The nanobody in this example covered a mostly helical surface of a DUF222 domain-containing protein from Microbacterium, with small and hydrophobic side chains in the middle and charged ones at the edges. All structures and outcomes here are a model's predictions, and none was measured in a laboratory.

Target sequence: MTTIDQRCADILAPATELLAATVSAGFNQTGIPSALEAARELRAVLAQGTDGISSDTYLDWHATADDMLESMIRELEQGDPVAARKILTDPRLGLHKLTIACAGMPGW

Starting nanobody: EVQLQASGGGLVQAGGSLRLSCAASRSIANAALIGWYRQAPGKQRELVASISIGGKLDYPDSVKGRFAISRDNAENTVYLQMNSLKPEDTAVYYCNTLRLNLEEFWGQGTQVTVSS

The predicted pose of the binder on its target:
Amino acid sequence: MTTIDQRCADILAPATELLAATVSAGFNQTGIPSALEAARELRAVLAQGTDGISSDTYLDWHATADDMLESMIRELEQGDPVAARKILTDPRLGLHKLTIACAGMPGW
Amino acid sequence: EVQLQASGGGLVQAGGSLRLSCAASRSIANAALIGWYRQAPGKQRELVASISIGGKLDYPDSVKGRFAISRDNAENTVYLQMNSLKPEDTAVYYCNTLRLNLEEFWGQGTQVTVSS
Repeated sequence: MTTIDQRCADILAPATELLAATVSAGFNQTGIPSALEAARELRAVLAQGTDGISSDTYLDWHATADDMLESMIRELEQGDPVAARKILTDPRLGLHKLTIACAGMPGW
Repeated sequence: EVQLQASGGGLVQAGGSLRLSCAASRSIANAALIGWYRQAPGKQRELVASISIGGKLDYPDSVKGRFAISRDNAENTVYLQMNSLKPEDTAVYYCNTLRLNLEEFWGQGTQVTVSS
């Protein structure tokens, strides 16, 4: 069982590293492996499911988040961290709804 | 809104050192990425150092081993220690923060001039 508080705590580190590594990789491609690692860690958290999570905003984000991460991974593997960043920062598909759902929690 | 104030630039002889500071008007503890960038006349802005919230460091080969970024969350300040400076390091240096909510803030630049 996972509350929204616990889910936001579990996502914080991999989501933050994903953003940082993806942005950095746009300036220095040696950062791509770190971005891939963070994306895979985030997918592993999402794979635990949504039992116990009551936030509608989070659930809306979660419903398409794995597909978004898969698209990012494809772009990173093709050496295009700029395209991966555009996916991550897209207001509909990227991190935006997650940041709303977790707003005000430690680290967010 | 975070305001960033970069300082510590100046004129230095080749082989010398400088320490740049970037004071933030608000907490930087939740910044996903903090970076130093530089831009020389007629060139594009380039990354010279970044530090993620998890402590991962990134440096391009041109400065690796000579520059070190650090952060002091209690003082809301980011530093760039620059050693073994070369004339090609001459540029305006900028600090930048990126928050997880995708807000990005840039400081005003500080000039670094390295004479031979």

Residues are numbered sequentially along each chain, and belong to the nanobody unless identified as the target's. At the start, CDR1 lay over target Ala20 and Val23, CDR2 met target Thr16, Glu17 and Asn28, and CDR3 reached target Leu19, Arg85, Thr89 and Trp108. Framework residues Tyr37 and Leu47 rested against target Phe27. Each mutant was built from, and compared with, the best design so far.

## Mutant 1: L98M and L102I

In CDR3, Leu98 contacted target Leu19 and Val23, and Leu102 contacted target Leu19 and Thr89. Replacing them with methionine and isoleucine was computed to be unfavorable, so the starting design stayed. Met98 kept both partners, while Ile102 kept only target Thr89. Both replacements are hydrophobic, which suggests that shape mattered, though either could have been responsible.

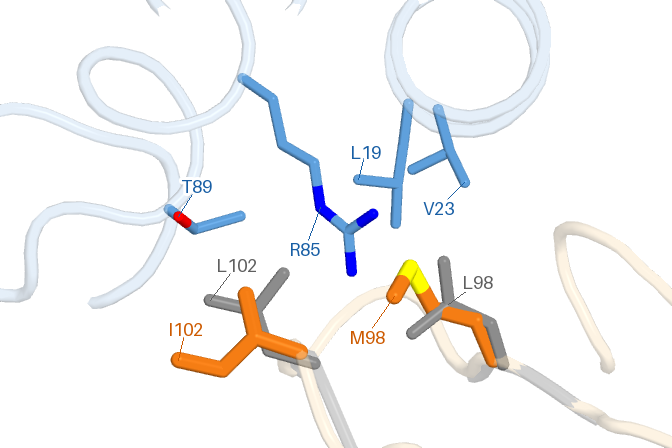
L98M and L102I near target Leu19, Val23, Arg85 and Thr89, with old side chains gray, new ones orange and target residues blue. Throughout, dashed lines are the polar contacts of just the one model drawn; the text counts only contacts that most of the models share.

## Mutant 2: G54Q and K56R

In CDR2, the backbone of Gly54 hydrogen-bonded to target Glu17, and Lys56 only grazed target Glu17 and Ser34. This mutant was predicted to bind more tightly and became the best design so far. Gln54 brushed target Ala13 and Glu17, while Arg56 formed a salt bridge with that glutamate and leaned on target Ser34. Arginine's broad guanidinium group suits a carboxylate, making the bridge a plausible but unisolated source of the gain.

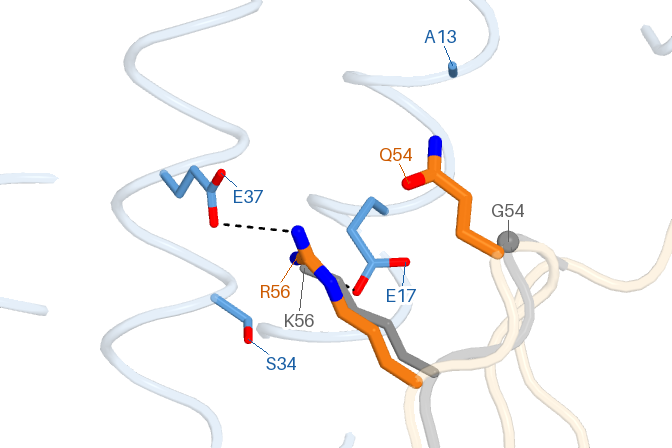
G54Q and K56R beside target Ala13, Glu17, Ser34 and Glu37.

## Mutant 3: L33R and E104M

Leu33 of CDR1 sat against target Ala20 and Val23, and Glu104 of CDR3 was by now only loosely touching target Arg85. Predicted binding became far weaker, and the pair was rejected. The model could not place this mutant with confidence, so its contacts are unknown. Putting a charge on a nonpolar patch and removing one near an arginine could both have hurt.

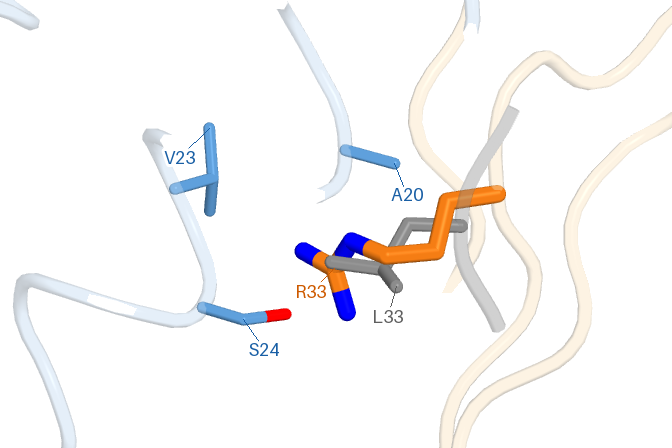
L33R near target Ala20, Val23 and Ser24.

## Mutant 4: S50L and R56Q

Ser50 of CDR2 skimmed target Ser24, while Arg56 held the salt bridge to target Glu17. The two mutations were computed to be strongly unfavorable and were dropped. Leu50 pressed against target Ser24, but neutral Gln56 scarcely reached the glutamate. Tyr59 also lost a backbone hydrogen bond to target Asn28. The missing bridge is a likely cost, although the bulkier residue at 50 may have contributed.

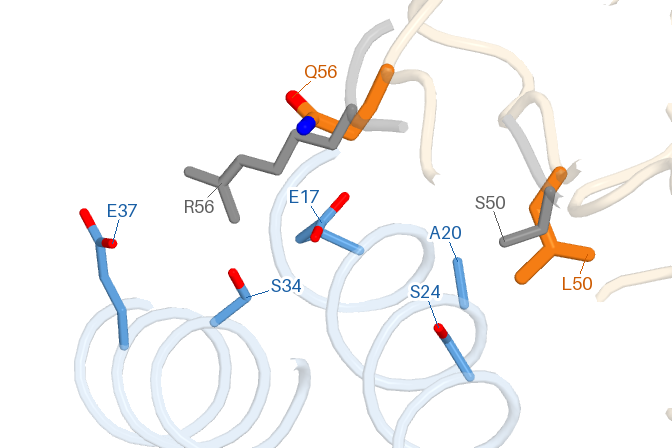
S50L and R56Q with target Glu17, Ala20, Ser24, Ser34 and Glu37.

## Mutant 5: L33R and D58L

Leu33 covered target Ala20 and Val23, and Asp58 of CDR2 hydrogen-bonded to target Ser24 and Asn28. The mutant was predicted to bind more weakly and was not kept. Arg33 retained leucine's partners and added a hydrogen bond to target Ser24, while Leu58 lay against target Thr30 and Gly31. The new contacts may not have repaid the cost of burying a charge and losing the aspartate's hydrogen bonds.

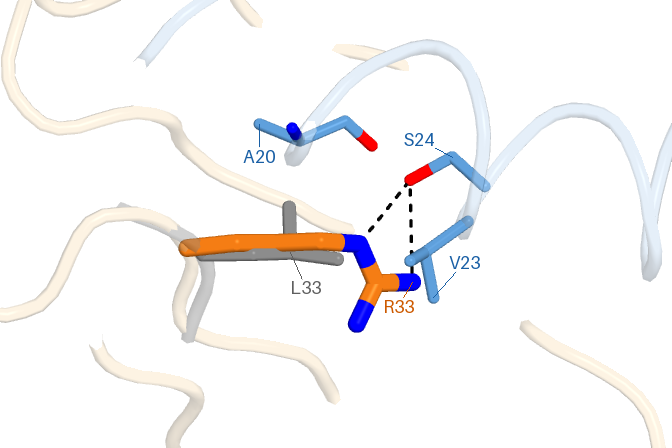
L33R alongside target Ala20, Val23 and Ser24.

## Mutant 6: L33Q and S52E

These mutations replaced Leu33, on its nonpolar patch, and Ser52 of CDR2, a hydrogen-bond partner of target Glu17. A large loss of affinity was predicted, and both were discarded. Gln33 hydrogen-bonded to target Ser24 and the backbone of target Ala20, but left target Val23. Glu52 brought a negative charge close to target Glu17. Repulsion and lost hydrophobic contact probably outweighed the new bonds.

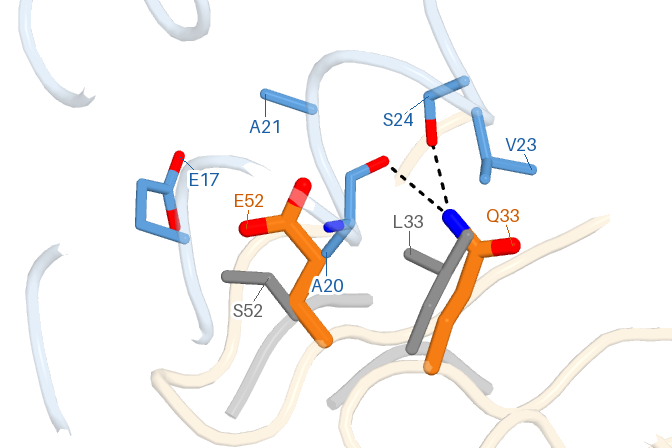
L33Q and S52E among target Glu17, Ala20, Ala21, Val23 and Ser24.

## Mutant 7: L102A

Leu102 spanned target Leu19 and Thr89. Shortening it to alanine was computed to be favorable, and the mutation was carried forward. Ala102 touched only the threonine. Elsewhere, Glu104 gained a salt bridge with target Arg85 and Asp58 settled against target Ser24, while hydrogen bonds to target Asn28 and the contact of Leu98 with target Val23 disappeared. The smaller residue may have let the nanobody seat itself differently.

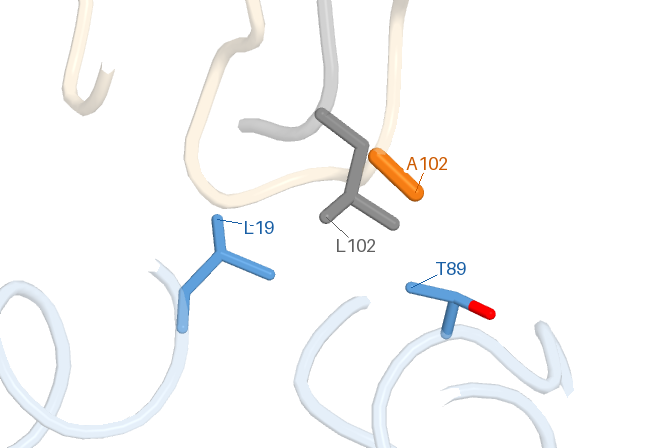
L102A next to target Leu19 and Thr89.

## Mutant 8: R99N

Arg99 of CDR3 made only glancing contact with target Leu19. With asparagine there, the nanobody was predicted to bind much more weakly, so arginine stayed. Asn99 was equally peripheral, but neighboring Leu100 lost its hold on target Ala15 and Leu19. Arg99 may therefore have supported the shape of the loop.

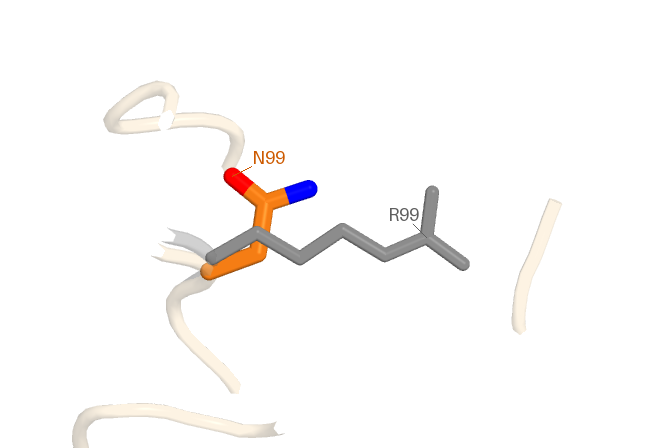
R99N, with no target residue close enough to be drawn.

## Mutant 9: A32L

Ala32 of CDR1 lay just within reach of target Thr16 and Leu19. Leucine was computed to be highly unfavorable and was rejected. It fitted against both residues, and Gln54 gained hydrogen bonds, but Leu100 lost target Leu19. The larger side chain seems to have crowded out a more useful contact.

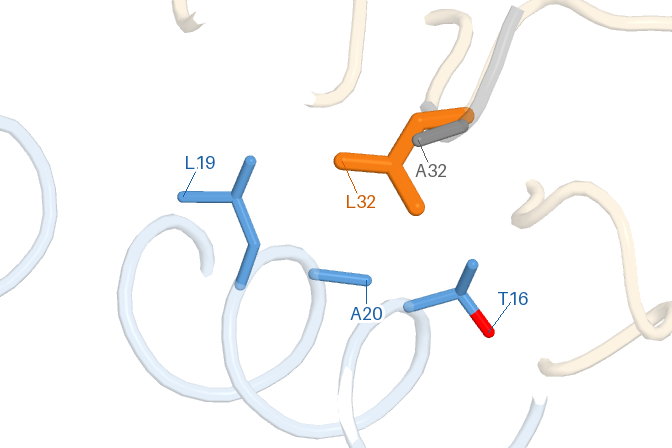
A32L facing target Thr16, Leu19 and Ala20.

## Mutant 10: L98F and L100F

Leu98 rested on target Leu19, and Leu100 nestled among target Ala15, Leu19 and Trp108. The double phenylalanine mutant was predicted to bind more weakly, and both leucines were retained. Phe98 extended to target Arg85 and Thr89, and Phe100 added target Leu12, Thr16, Leu95 and Thr99. These broader contacts do not explain the loss, though rigid rings may have fitted less comfortably.

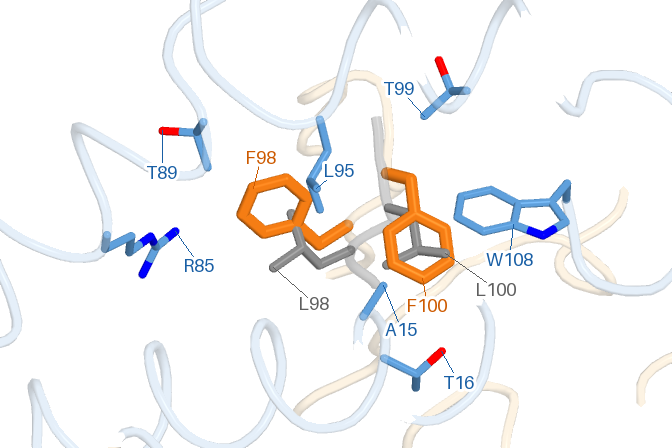
L98F and L100F with target Ala15, Thr16, Arg85, Thr89, Leu95, Thr99 and Trp108.

## Mutant 11: L33F and S52N

Leu33 still met target Ala20 and Val23, while Ser52 now only brushed target Glu17 and Ala20. The model found this combination unfavorable, and it was set aside. Phe33 kept leucine's partners and Asn52 hydrogen-bonded to target Glu17, but Arg56 lost contact with target Ala21. Extra bulk at either position may have disturbed the fit.

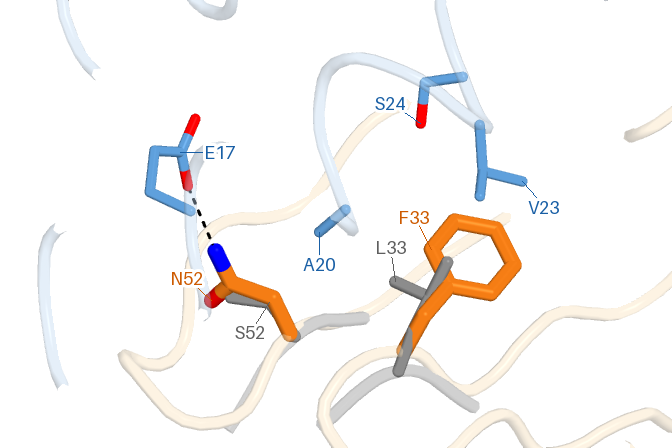
L33F and S52N near target Glu17, Ala20, Val23 and Ser24.

## Mutant 12: I53H and A102L

Ile53 of CDR2 leaned on target Thr16, and Ala102 on target Thr89. Predicted binding was essentially unchanged, so the best design so far stood. His53 kept the threonine contact, Leu102 regained target Leu19, and Asp58 again hydrogen-bonded to target Asn28. Since leucine had earlier done less well than alanine, histidine may have compensated, but it was not tested alone.

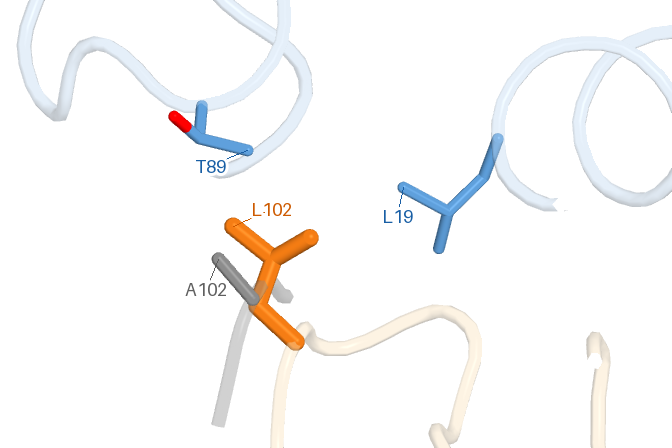
A102L beside target Leu19 and Thr89.

## Mutant 13: L33M and N101H

Leu33 bridged target Ala20 and Val23, and Asn101 of CDR3 touched target Thr99. Computed affinity fell sharply, and neither mutation was kept. Met33 held only the valine, His101 added target Trp108, and Ala102 lost target Thr89. Methionine may have covered the patch less well, or histidine may have displaced the loop.

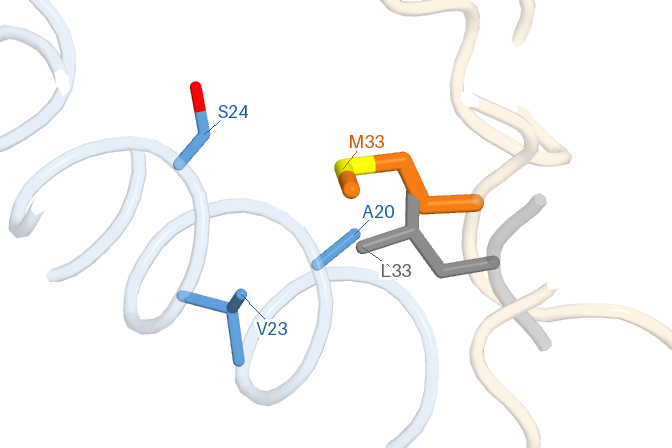
L33M by target Ala20, Val23 and Ser24.

## Mutant 14: N30T and A102G

Asn30 of CDR1 had no consistent partner on the target, and Ala102 contacted target Thr89. Tighter binding was predicted, making this the best design so far. Thr30 just reached target Trp108, Gly102 hardly met target Thr89, and Leu100 gained target Leu95. Glycine's flexibility may have let Leu100 settle deeper, although its effect cannot be separated from that of Thr30.

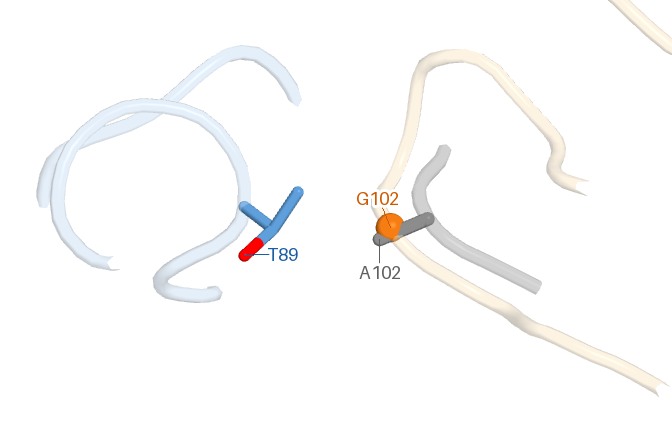
A102G near target Thr89.

## Mutant 15: L33E

Here Leu33, over target Ala20 and Val23, was changed alone. Glutamate was computed to be very unfavorable and was discarded. It kept only the alanine contact, and Leu100 lost target Leu95. A carboxylate gives up water at a high cost, which this nonpolar patch probably could not repay.

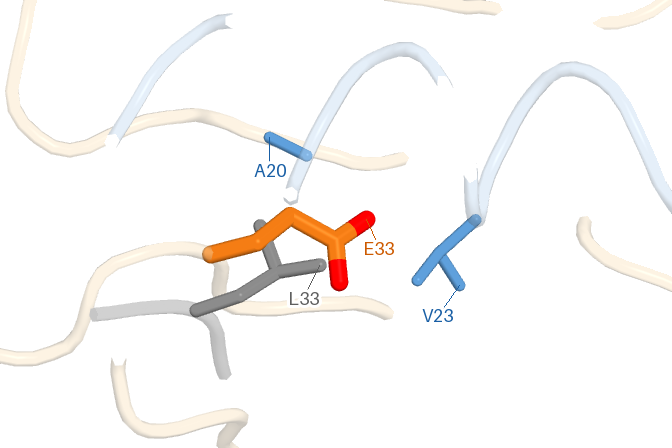
L33E against target Ala20 and Val23.

## Mutant 16: L98V

Leu98 lay against target Leu19. The valine mutant was predicted to bind far more weakly, so leucine remained. Val98 kept the contact, but Gln54 left target Thr16 and Asp58 left target Ser24, while Ser50 and Ser52 gained hydrogen bonds. The cause is unclear, but together with the methionine and phenylalanine mutants, this suggests a preference for leucine's particular shape.

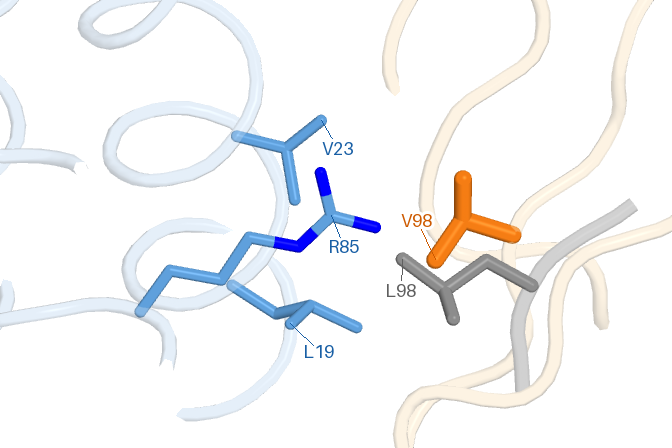
L98V with target Leu19, Val23 and Arg85.

## Mutant 17: L100V

Leu100 occupied a hydrophobic hollow formed by target Ala15, Leu19, Leu95 and Trp108. Valine was computed to be strongly unfavorable and was not adopted. Of those partners it kept only the tryptophan, and it picked up target Thr16. It was probably too short to fill the hollow.

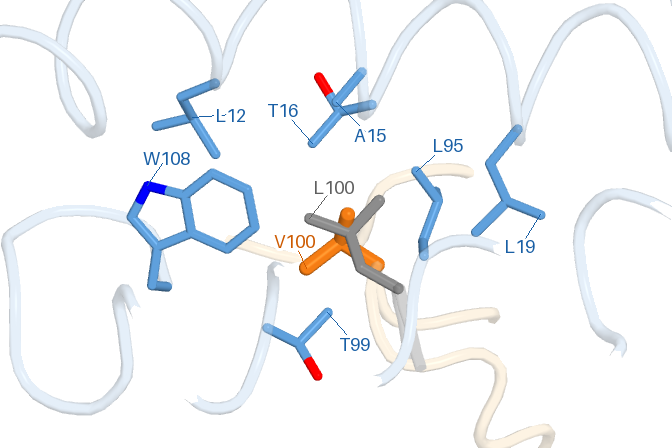
L100V among target Leu12, Ala15, Thr16, Leu19, Leu95, Thr99 and Trp108.

## Mutant 18: L33Y

Tyrosine replaced Leu33 above target Ala20 and Val23. Much weaker binding was predicted, and the mutation was dropped. Tyr33 kept both partners, but Leu100 lost target Leu95. Like phenylalanine, it may have been too large for the space and shifted the nanobody.

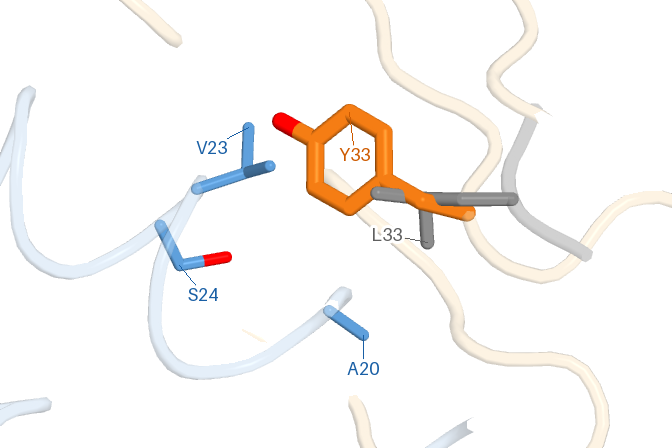
L33Y over target Ala20, Val23 and Ser24.

## Mutant 19: I53H and R56Y

Ile53 contacted target Thr16, while Arg56 lay along target Ala21 and formed its salt bridge with target Glu17. The pair was computed to be unfavorable and was rejected. His53 preserved its contact, but Tyr56 only grazed the glutamate. As with Gln56, losing the positive charge is the likeliest explanation, though neither replacement was tested alone.

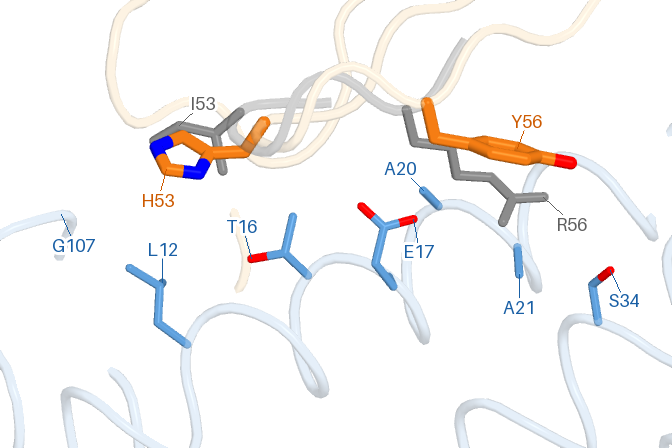
I53H and R56Y near target Thr16, Glu17, Ala20, Ala21 and Ser34.

## The resulting design

Mutant 14 was the best overall, differing from the start by N30T, G54Q, K56R and L102G. It was predicted to bind far more tightly than the starting nanobody, and its interface was modelled with confidence.

Final nanobody: EVQLQASGGGLVQAGGSLRLSCAASRSIATAALIGWYRQAPGKQRELVASISIQGRLDYPDSVKGRFAISRDNAENTVYLQMNSLKPEDTAVYYCNTLRLNGEEFWGQGTQVTVSS

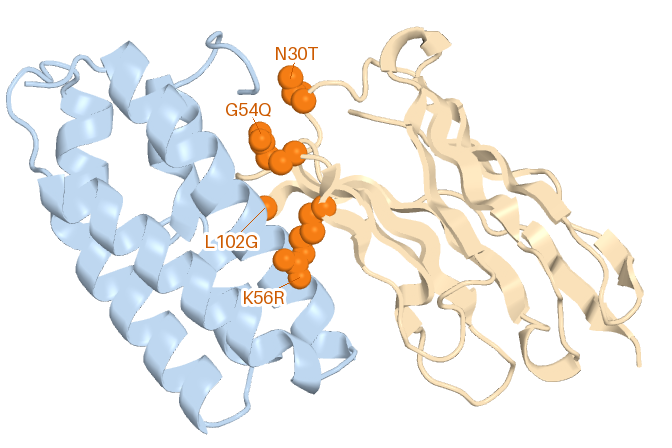
The final complex, with the target pale blue, the nanobody pale orange and side chains that differ from the start as orange spheres.

## What the target asks of a binder

The predictions favor three leucines at the center: Leu33 on target Ala20 and Val23, Leu98 on target Leu19, and Leu100 in the hollow beside target Trp108. Every mutant that replaced one of them fared worse, even when it made more contacts. Tyr37 and Leu47 covered target Phe27, but were never varied.

At the edges, the predictions favor complementary charges, with Arg56 facing target Glu17 and Glu104 facing target Arg85, although neither was changed in isolation. They also favor small residues at 32 and 102, and keeping Arg99 despite its slight direct contact. They argue against charged, polar or aromatic side chains at 33, shorter ones at 98 and 100, an acid near target Glu17, and added bulk that pulls Leu100 away from target Leu19.